Design review of a minibinder against 2-amino-4-hydroxy-6-hydroxymethyldihydropteridine diphosphokinase

Target enzyme, from Acidaminococcaceae: MSIAYVALGSNLGDKEGNLREALRRMEEQGIKVLAVSPFYQTEPYGVTDQPVFLNGAAKVEWQGDCEALLHTLLSIELDMGRERKRHWGERNIDLDLLLFDQEVVHSDDLVLPHPDMQNRAFVLDPLADIAGDVVHPVLHKTIGALKQELRARAQKTTNSESDGKQGFSCRND

Starting binder, 66 residues: MRRFSKEEFLRFYYRLKYAVRDGELLSEEEMEMLRYFARNADRYKGRDYRTFFRRLIEAYLAMIRR

Predicted complex (target, then binder):
Amino acid sequence: MSIAYVALGSNLGDKEGNLREALRRMEEQGIKVLAVSPFYQTEPYGVTDQPVFLNGAAKVEWQGDCEALLHTLLSIELDMGRERKRHWGERNIDLDLLLFDQEVVHSDDLVLPHPDMQNRAFVLDPLADIAGDVVHPVLHKTIGALKQELRARAQKTTNSESDGKQGFSCRND
Amino acid sequence: MRRFSKEEFLRFYYRLKYAVRDGELLSEEEMEMLRYFARNADRYKGRDYRTFFRRLIEAYLAMIRR
Repeated sequence: MSIAYVALGSNLGDKEGNLREALRRMEEQGIKVLAVSPFYQTEPYGVTDQPVFLNGAAKVEWQGDCEALLHTLLSIELDMGRERKRHWGERNIDLDLLLFDQEVVHSDDLVLPHPDMQNRAFVLDPLADIAGDVVHPVLHKTIGALKQELRARAQKTTNSESDGKQGFSCRND
Repeated sequence: MRRFSKEEFLRFYYRLKYAVRDGELLSEEEMEMLRYFARNADRYKGRDYRTFFRRLIEAYLAMIRR
């Protein structure tokens, strides 16, 4: 029995329905869902007009290895993305394997822990709700600590911009 | 010369996936990687990543056309 963490995201159609359908299909495929985070709306901040994402995280129990779990998650993504328009319309679901026990994997088909998770609020925010005390096996910090560090980097950038006006004592003549 | 391993392909695939999700633009260096992997996708035949990669390229291009 292994414990894994999966990020979920959707930006098309019934977003919450898509996340819940993905969780239901996980159960049907032998992925036991132990906990589900609250879902977070994430607005794109870059140069884009794409729809807002709904993101969440799940703690799951799995009896197989990490490669088999990944294959199952990919199958669910593919099946939900190919379902016919007249029944469901096009579905957009993302399922990302974040952590599998404390395994560190570098293979042709899988990298664990997920290589960019520490830089993404849409991953860390929901994940910390269900796994805040879990230690990232490469970075050696808890998920809660990684979340706080990401917030601190964003706040420093904002504060630096707002602090620029106190330099008026150095006025030129 | 640029030479990219299969692991580097996976890391770029994840980078692209999250850049599209966050609406982030790729750097010039990352665009060179995109073009390289697009031309060489046949070499990276992990379970269905090639199909997903093609979809991600289309999503990224649609995103930046605005």

The site ran from a target helix carrying H71, L74, E77 and L78, across the acidic strand residues D94 and D96, to the loops around Y45 and from H106 to R120. The binder's first helix supplied most of the contacts. Its K6, E7, L10, R11 and Y14 lay along the target's H106 to P115 stretch, while its K17, Y18 and R21 converged on target D96. Binder residues 22 to 25 met the target's Y45 loop, and the binder's third helix rested against the H71 to L78 helix.

All structures and binding changes described here were computed, and none was measured in the lab. Each mutant was built on the best design so far and compared with it.

Mutant 1. Introduced into the starting binder, L10I was a predicted improvement for binding. In the first helix, leucine had touched target D109, L110 and V111, and isoleucine kept those neighbours while also reaching D108. Elsewhere, binder R21 gained a hydrogen bond to target N55 and lost its close packing with D94. Isoleucine is as hydrophobic as leucine but branches nearer the backbone, a shape that may have suited this loop better. The swap was carried forward.

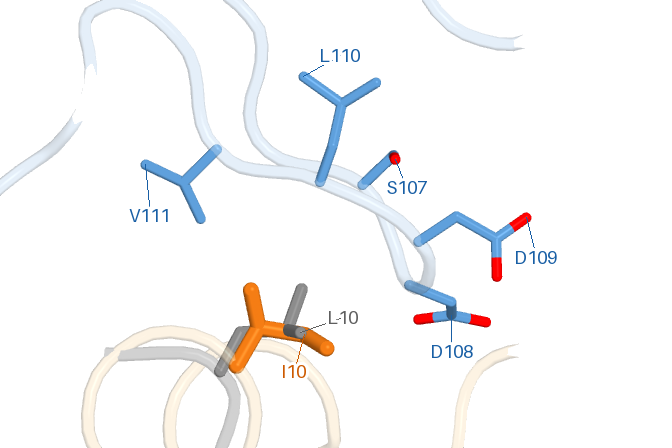
L10I beside target residues S107 to V111, with the old side chain in gray, the new one in orange and the target's residues in blue. Throughout, dashed lines are the polar contacts of just the one model drawn; the text goes by what most predictions agree on, which may be fewer bonds.

Mutant 2. Once D22N and R47K were made, the predicted interaction with the target was severely undermined. Binder D22, at the end of the first helix, had formed a salt bridge with target R120, touched F122 and shared a backbone hydrogen bond with Y45. Binder R47, in the third helix, had no lasting contact. The mutant could not be placed reliably on the target, so there were no new contacts to read, and the loss could not be assigned to either swap. Both were dropped.

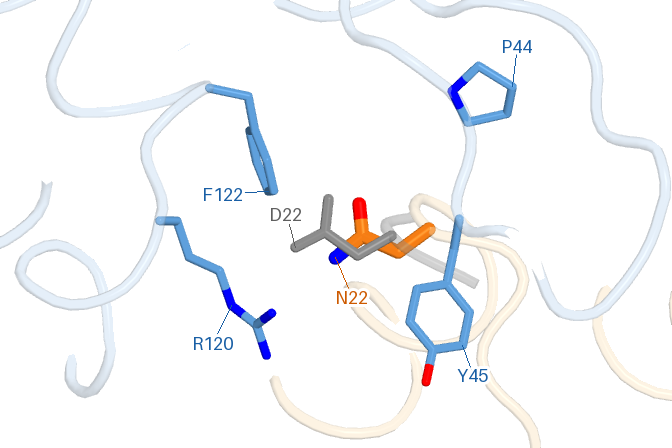
D22N with target P44, Y45, R120 and F122.

Mutant 3. Under V20T and M63W, modelled binding was worse. Binder V20, in the first helix, had only grazed target Q50, whereas threonine bonded to Q50 through its backbone, touched W88 and hydrogen-bonded to R91. In the third helix, M63 had rested on target V47, and tryptophan lay against W88 instead. Meanwhile, binder G23 lost its backbone hydrogen bond to V47. The new contacts may have come at the cost of the fit along the V47 loop, though neither swap was tested alone. The pair was not kept.

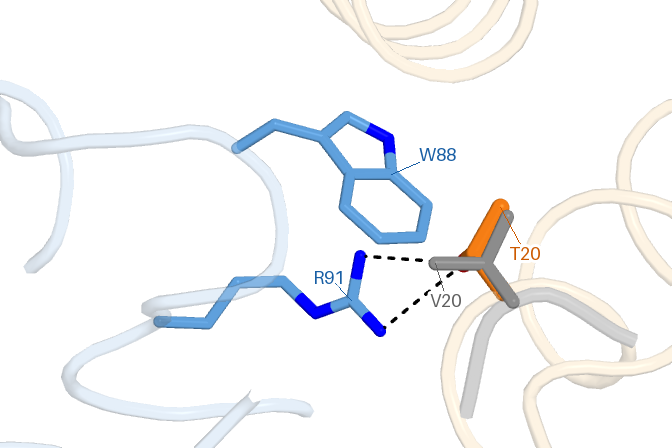
V20T with target W88 and R91.

Mutant 4. Following D48K and F52L, the complex was predicted to be much more stable. Both positions lay in the third helix, facing the target's H71 to L78 helix. Aspartate 48 had only touched target L74, but lysine hydrogen-bonded to S75 and the backbone of H71 and lay against L78. Its long chain and terminal amine plausibly let it cover a hydrophobic residue and donate hydrogen bonds at once. Leucine 52 kept the phenylalanine's contacts with target L74, E77 and L78 using less bulk. The first helix also adjusted, with binder Y14 gaining a hydrogen bond to the backbone of target V111 and K6 losing a salt bridge with D108. The credit belonged to the pair, and both swaps joined L10I in the best design so far.

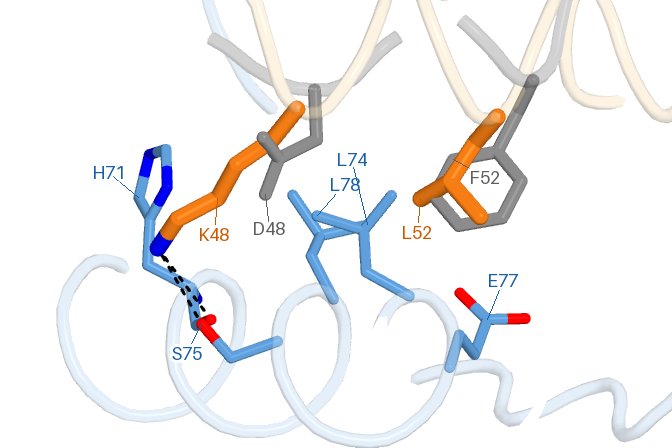
D48K and F52L against target H71, L74, S75, E77 and L78.

Mutant 5. In this binder, Y49R was a neutral change for predicted binding. The third-helix tyrosine had touched target L74 and D109 and hydrogen-bonded to the D109 backbone. Arginine kept only the hydrogen bond. Binder K6 regained its salt bridge with target D108, while Y14 lost its hold on V111. The aromatic ring therefore seemed dispensable when another donor took its place, but the swap brought no advantage and was left out.

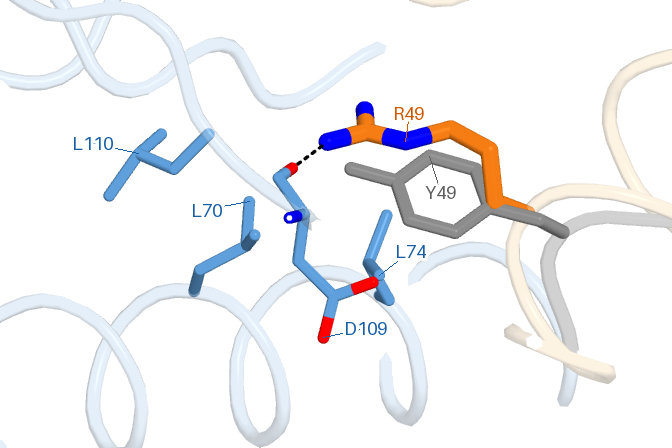
Y49R with target L70, L74, D109 and L110.

Mutant 6. Once Y13H and Y49R were made together, the computed interaction was weakened. Binder Y13, in the first helix, had brushed target E77, and histidine made no consistent contact. Arginine 49 again kept only the bond to the D109 backbone. Binder K45 lost its hydrogen bond to target D108, and R55 came away from L78 and G81. Since Y49R alone had been neutral, the result pointed to Y13H, at least in this combination. The tyrosine's faint contact explained little, so it may have helped to position its neighbours. Neither swap was kept.

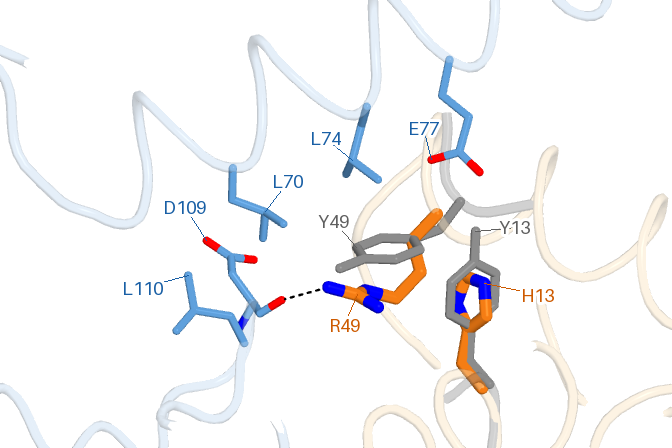
Y13H and Y49R with target L70, L74, E77, D109 and L110.

Mutant 7. Under R55Y, predicted binding was essentially unaffected. In the third helix, arginine had hydrogen-bonded to the backbone of target L78 and touched L78 and G81, but it also sat near the positive charge of R82. Tyrosine only skimmed L78, R82 and R91. Relief of that repulsion may have offset the lost contacts, or the position may simply have contributed little. R55 stayed.

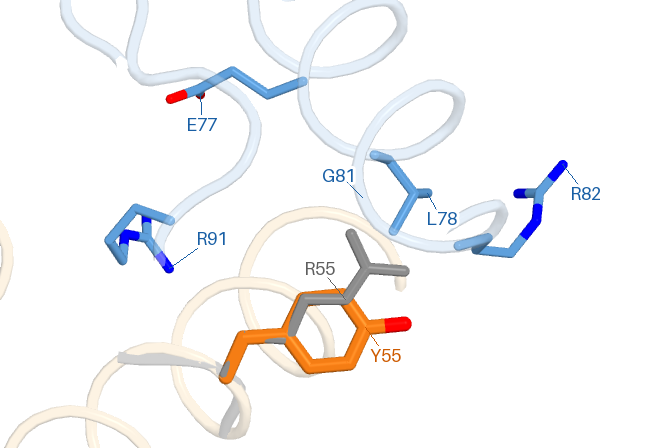
R55Y with target E77, L78, G81, R82 and R91.

Mutant 8. Following G46N and R54L, the modelled complex was less stable. Binder G46, in the loop before the third helix, had made no regular contact, and asparagine added a hydrogen bond to target H71. Position 54, within that helix, stayed clear of the target as either residue. The adjacent binder K45 lost its bond to the D108 backbone and its salt bridge with D109. Replacing a flexible glycine may have reshaped the loop, although an indirect effect of R54L was equally open. Both swaps were discarded.

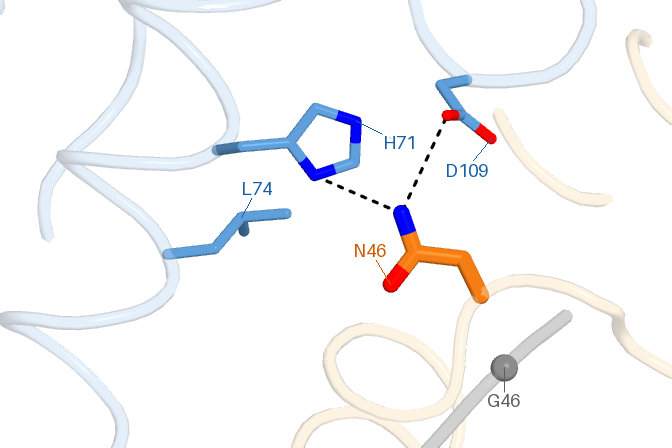
G46N with target H71, L74 and D109.

Mutant 9. Introduced together, D22M and Y49R were neutral for computed binding. Methionine 22 gave up the aspartate's salt bridge with target R120 and its contacts with Y45, and lay against T42 and F122. Arginine 49 held the D109 backbone as before. Hydrophobic contact may have compensated at position 22. The salt bridge was evidently not indispensable, so its loss alone was an unlikely explanation for mutant 2. The best design so far was unchanged.

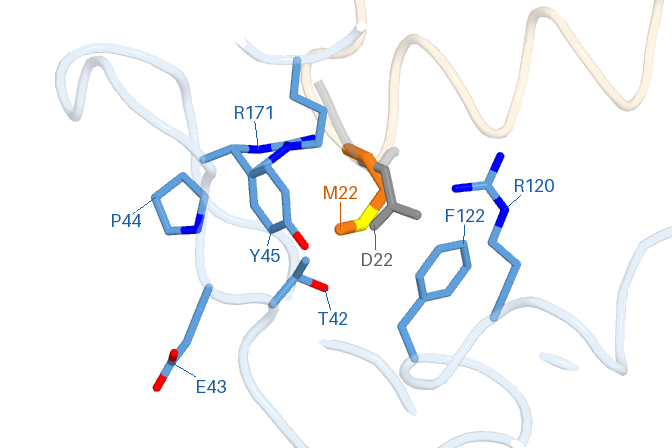
D22M among target T42, P44, Y45, R120 and F122.

Mutant 10. With E7W and K45R in place, the predicted interaction was undermined. Binder E7, early in the first helix, had hydrogen-bonded to target H106 and touched both H106 and V111. Tryptophan merely leaned on H106. In the loop, arginine 45 preserved the lysine's bonds to target D108 and D109. Binder R11 also lost contact with target V111, and Y14 with H114. These changes suggested that the bulky ring fitted poorly where a hydrogen-bond acceptor had been, but E7W was not isolated. Neither swap went forward.

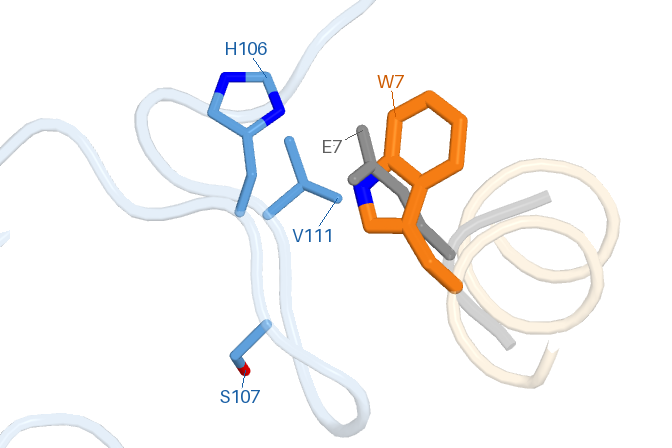
E7W with target H106, S107 and V111.

Mutant 11. Under Y18L, binding was predicted to be worse. This first-helix tyrosine had been surrounded by target D96, H114, D116, R120, F122 and V123, with a hydrogen bond to D96. Leucine still touched H114, D116, R120 and F122 but reached neither D96 nor V123. Being shorter and lacking a hydroxyl, it probably left the pocket underfilled and the aspartate short of a partner. Y18 was retained.

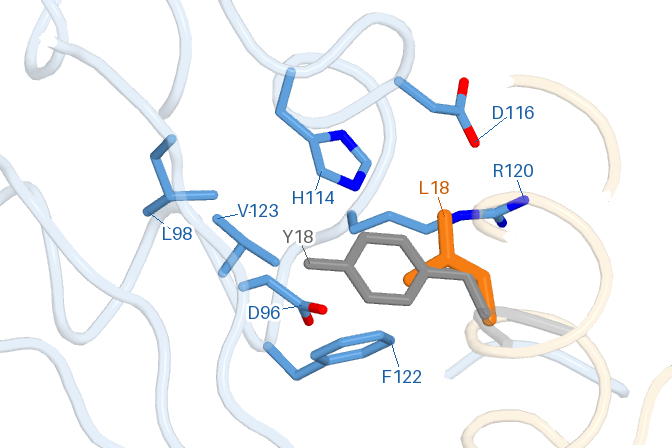
Y18L among target D96, L98, H114, D116, R120, F122 and V123.

Mutant 12. Following E24D, the complex was about equally stable in the prediction. In the loop after the binder's first helix, glutamate and aspartate each formed a salt bridge with target R120. The loop apparently accommodated an acid of either length, and the swap was not adopted.

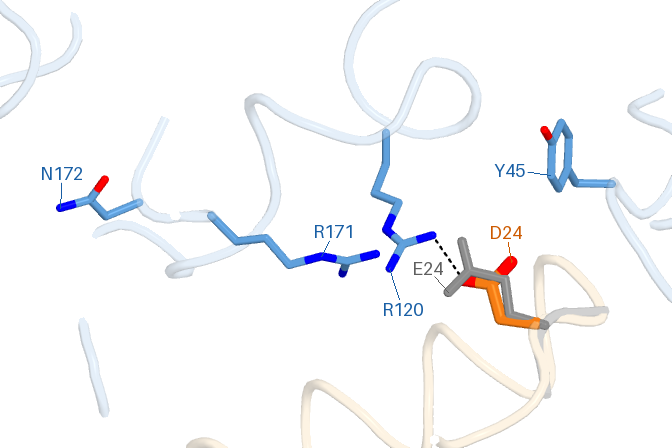
E24D with target Y45, R120, R171 and N172.

Mutant 13. Introduced into the third helix, R55T was a neutral change for modelled binding. Threonine lost the arginine's contacts with target L78 and G81 and made none of its own, while also removing the positive charge near R82. Together with R55Y, this suggested that the arginine gave little net benefit at this edge of the site. The best design so far stood.

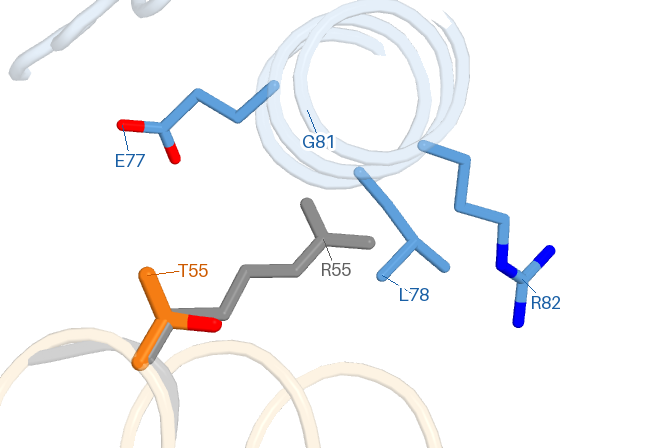
R55T with target E77, L78, G81 and R82.

Mutant 14. Once R15E was made, the predicted interaction was sharply undermined. Binder R15, in the first helix, had sat close to target R120, an apparent repulsion. Glutamate settled against target D116 instead, bringing acid next to acid. Binder K17 lost its hydrogen bond to the L95 backbone while gaining a salt bridge with D94. Y14 also lost V111, though that had happened in neutral mutants too. Repulsion from D116 was a plausible cause, and the nearby R120 had been a poor guide to the charge this position favored. The swap was rejected.

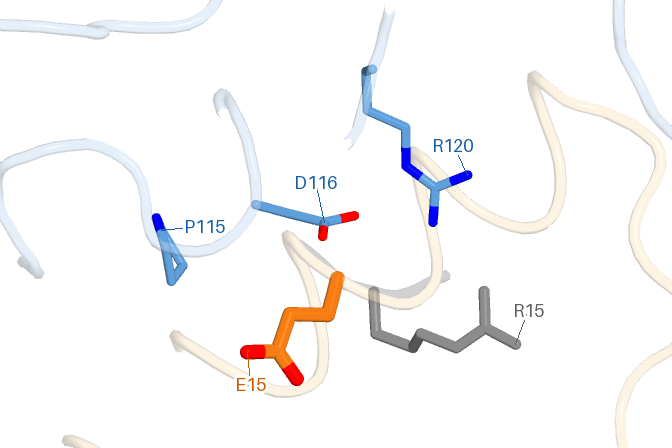
R15E with target P115, D116 and R120.

Mutant 15. Under K6Q, computed binding was worse. Near the start of the first helix, lysine had rested against target D108, and glutamine kept that contact and added a hydrogen bond to the D108 backbone. Binder E7 and Y14 lost contact with target V111, while I10 gained it. The contacts gave no clear account of the decline, but a positive charge beside the acidic D108 and D109 may have been worth more than a neutral hydrogen bond. K6 was kept.

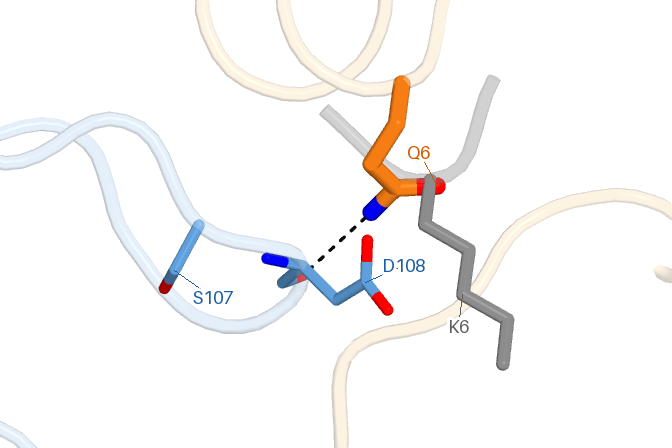
K6Q with target S107 and D108.

Mutant 16. Following Y18V, the complex was predicted to be far less stable. No trustworthy bound arrangement emerged to compare with the tyrosine's pocket contacts and its hydrogen bond to target D96. Valine is shorter than leucine and less favorable in a helix, and either property could have explained why it fared worse than Y18L had. The swap was dropped.

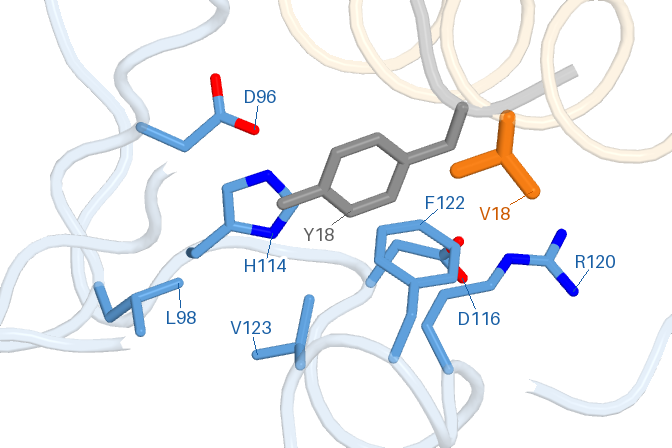
Y18V among target D96, L98, H114, D116, R120, F122 and V123.

Mutant 17. Placed in the loop before the third helix, K45Y was neutral for predicted binding. The binder's lysine had bonded to the backbone of target D108 and formed a salt bridge with D109, whereas tyrosine made no persistent contact. Those bonds therefore seemed to add little, which made their loss a weak explanation for mutants 6 and 8. The swap was not taken up.

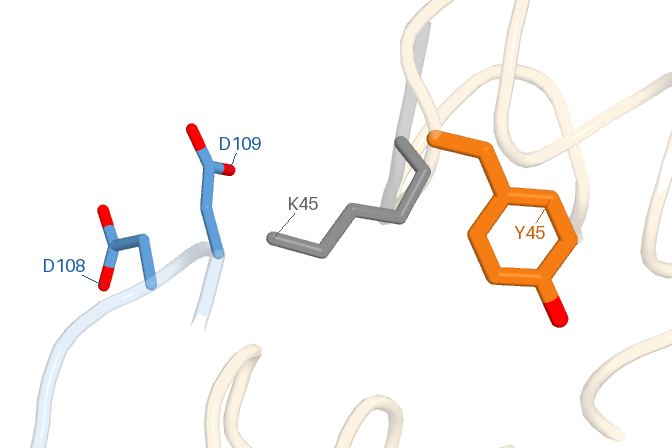
K45Y with target D108 and D109.

The best design overall was mutant 4, carrying L10I, D48K and F52L. Its interface was modelled with confidence, and its predicted binding was far better than that of the starting binder.

Final sequence: MRRFSKEEFIRFYYRLKYAVRDGELLSEEEMEMLRYFARNADRYKGRKYRTLFRRLIEAYLAMIRR

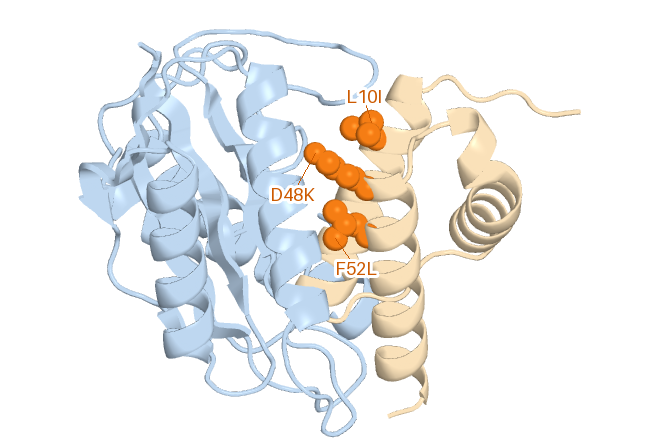
The final complex, with the target in pale blue, the binder in pale orange and the side chains that differ from the start as orange spheres.

For this target, the predictions favored a first helix anchored by tyrosine at binder position 18, filling the pocket by target H114, F122 and V123 and bonding to D96. Binder K17 and R21 formed salt bridges with the surrounding target acids, and Y14 covered V111, H114 and P115, although none of these binder positions was swapped. Along the target's D108 loop, isoleucine was preferred to leucine at 10 and lysine to glutamine at 6. Against the H71 to L78 helix, the favored pairing was a long hydrogen-bond donor, lysine, at 48 with a compact hydrophobic leucine at 52.

The predictions left room at binder positions 45, 49 and 55, and for either acid at 24. They argued most clearly against smaller aliphatic residues at 18 and glutamate at 15, beside target D116. On the weaker evidence of paired swaps, they also favored keeping E7, Y13 and G46, and avoiding D22N with R47K and V20T with M63W. Extra hydrogen bonds at the rim of the site did not by themselves bring better predicted binding.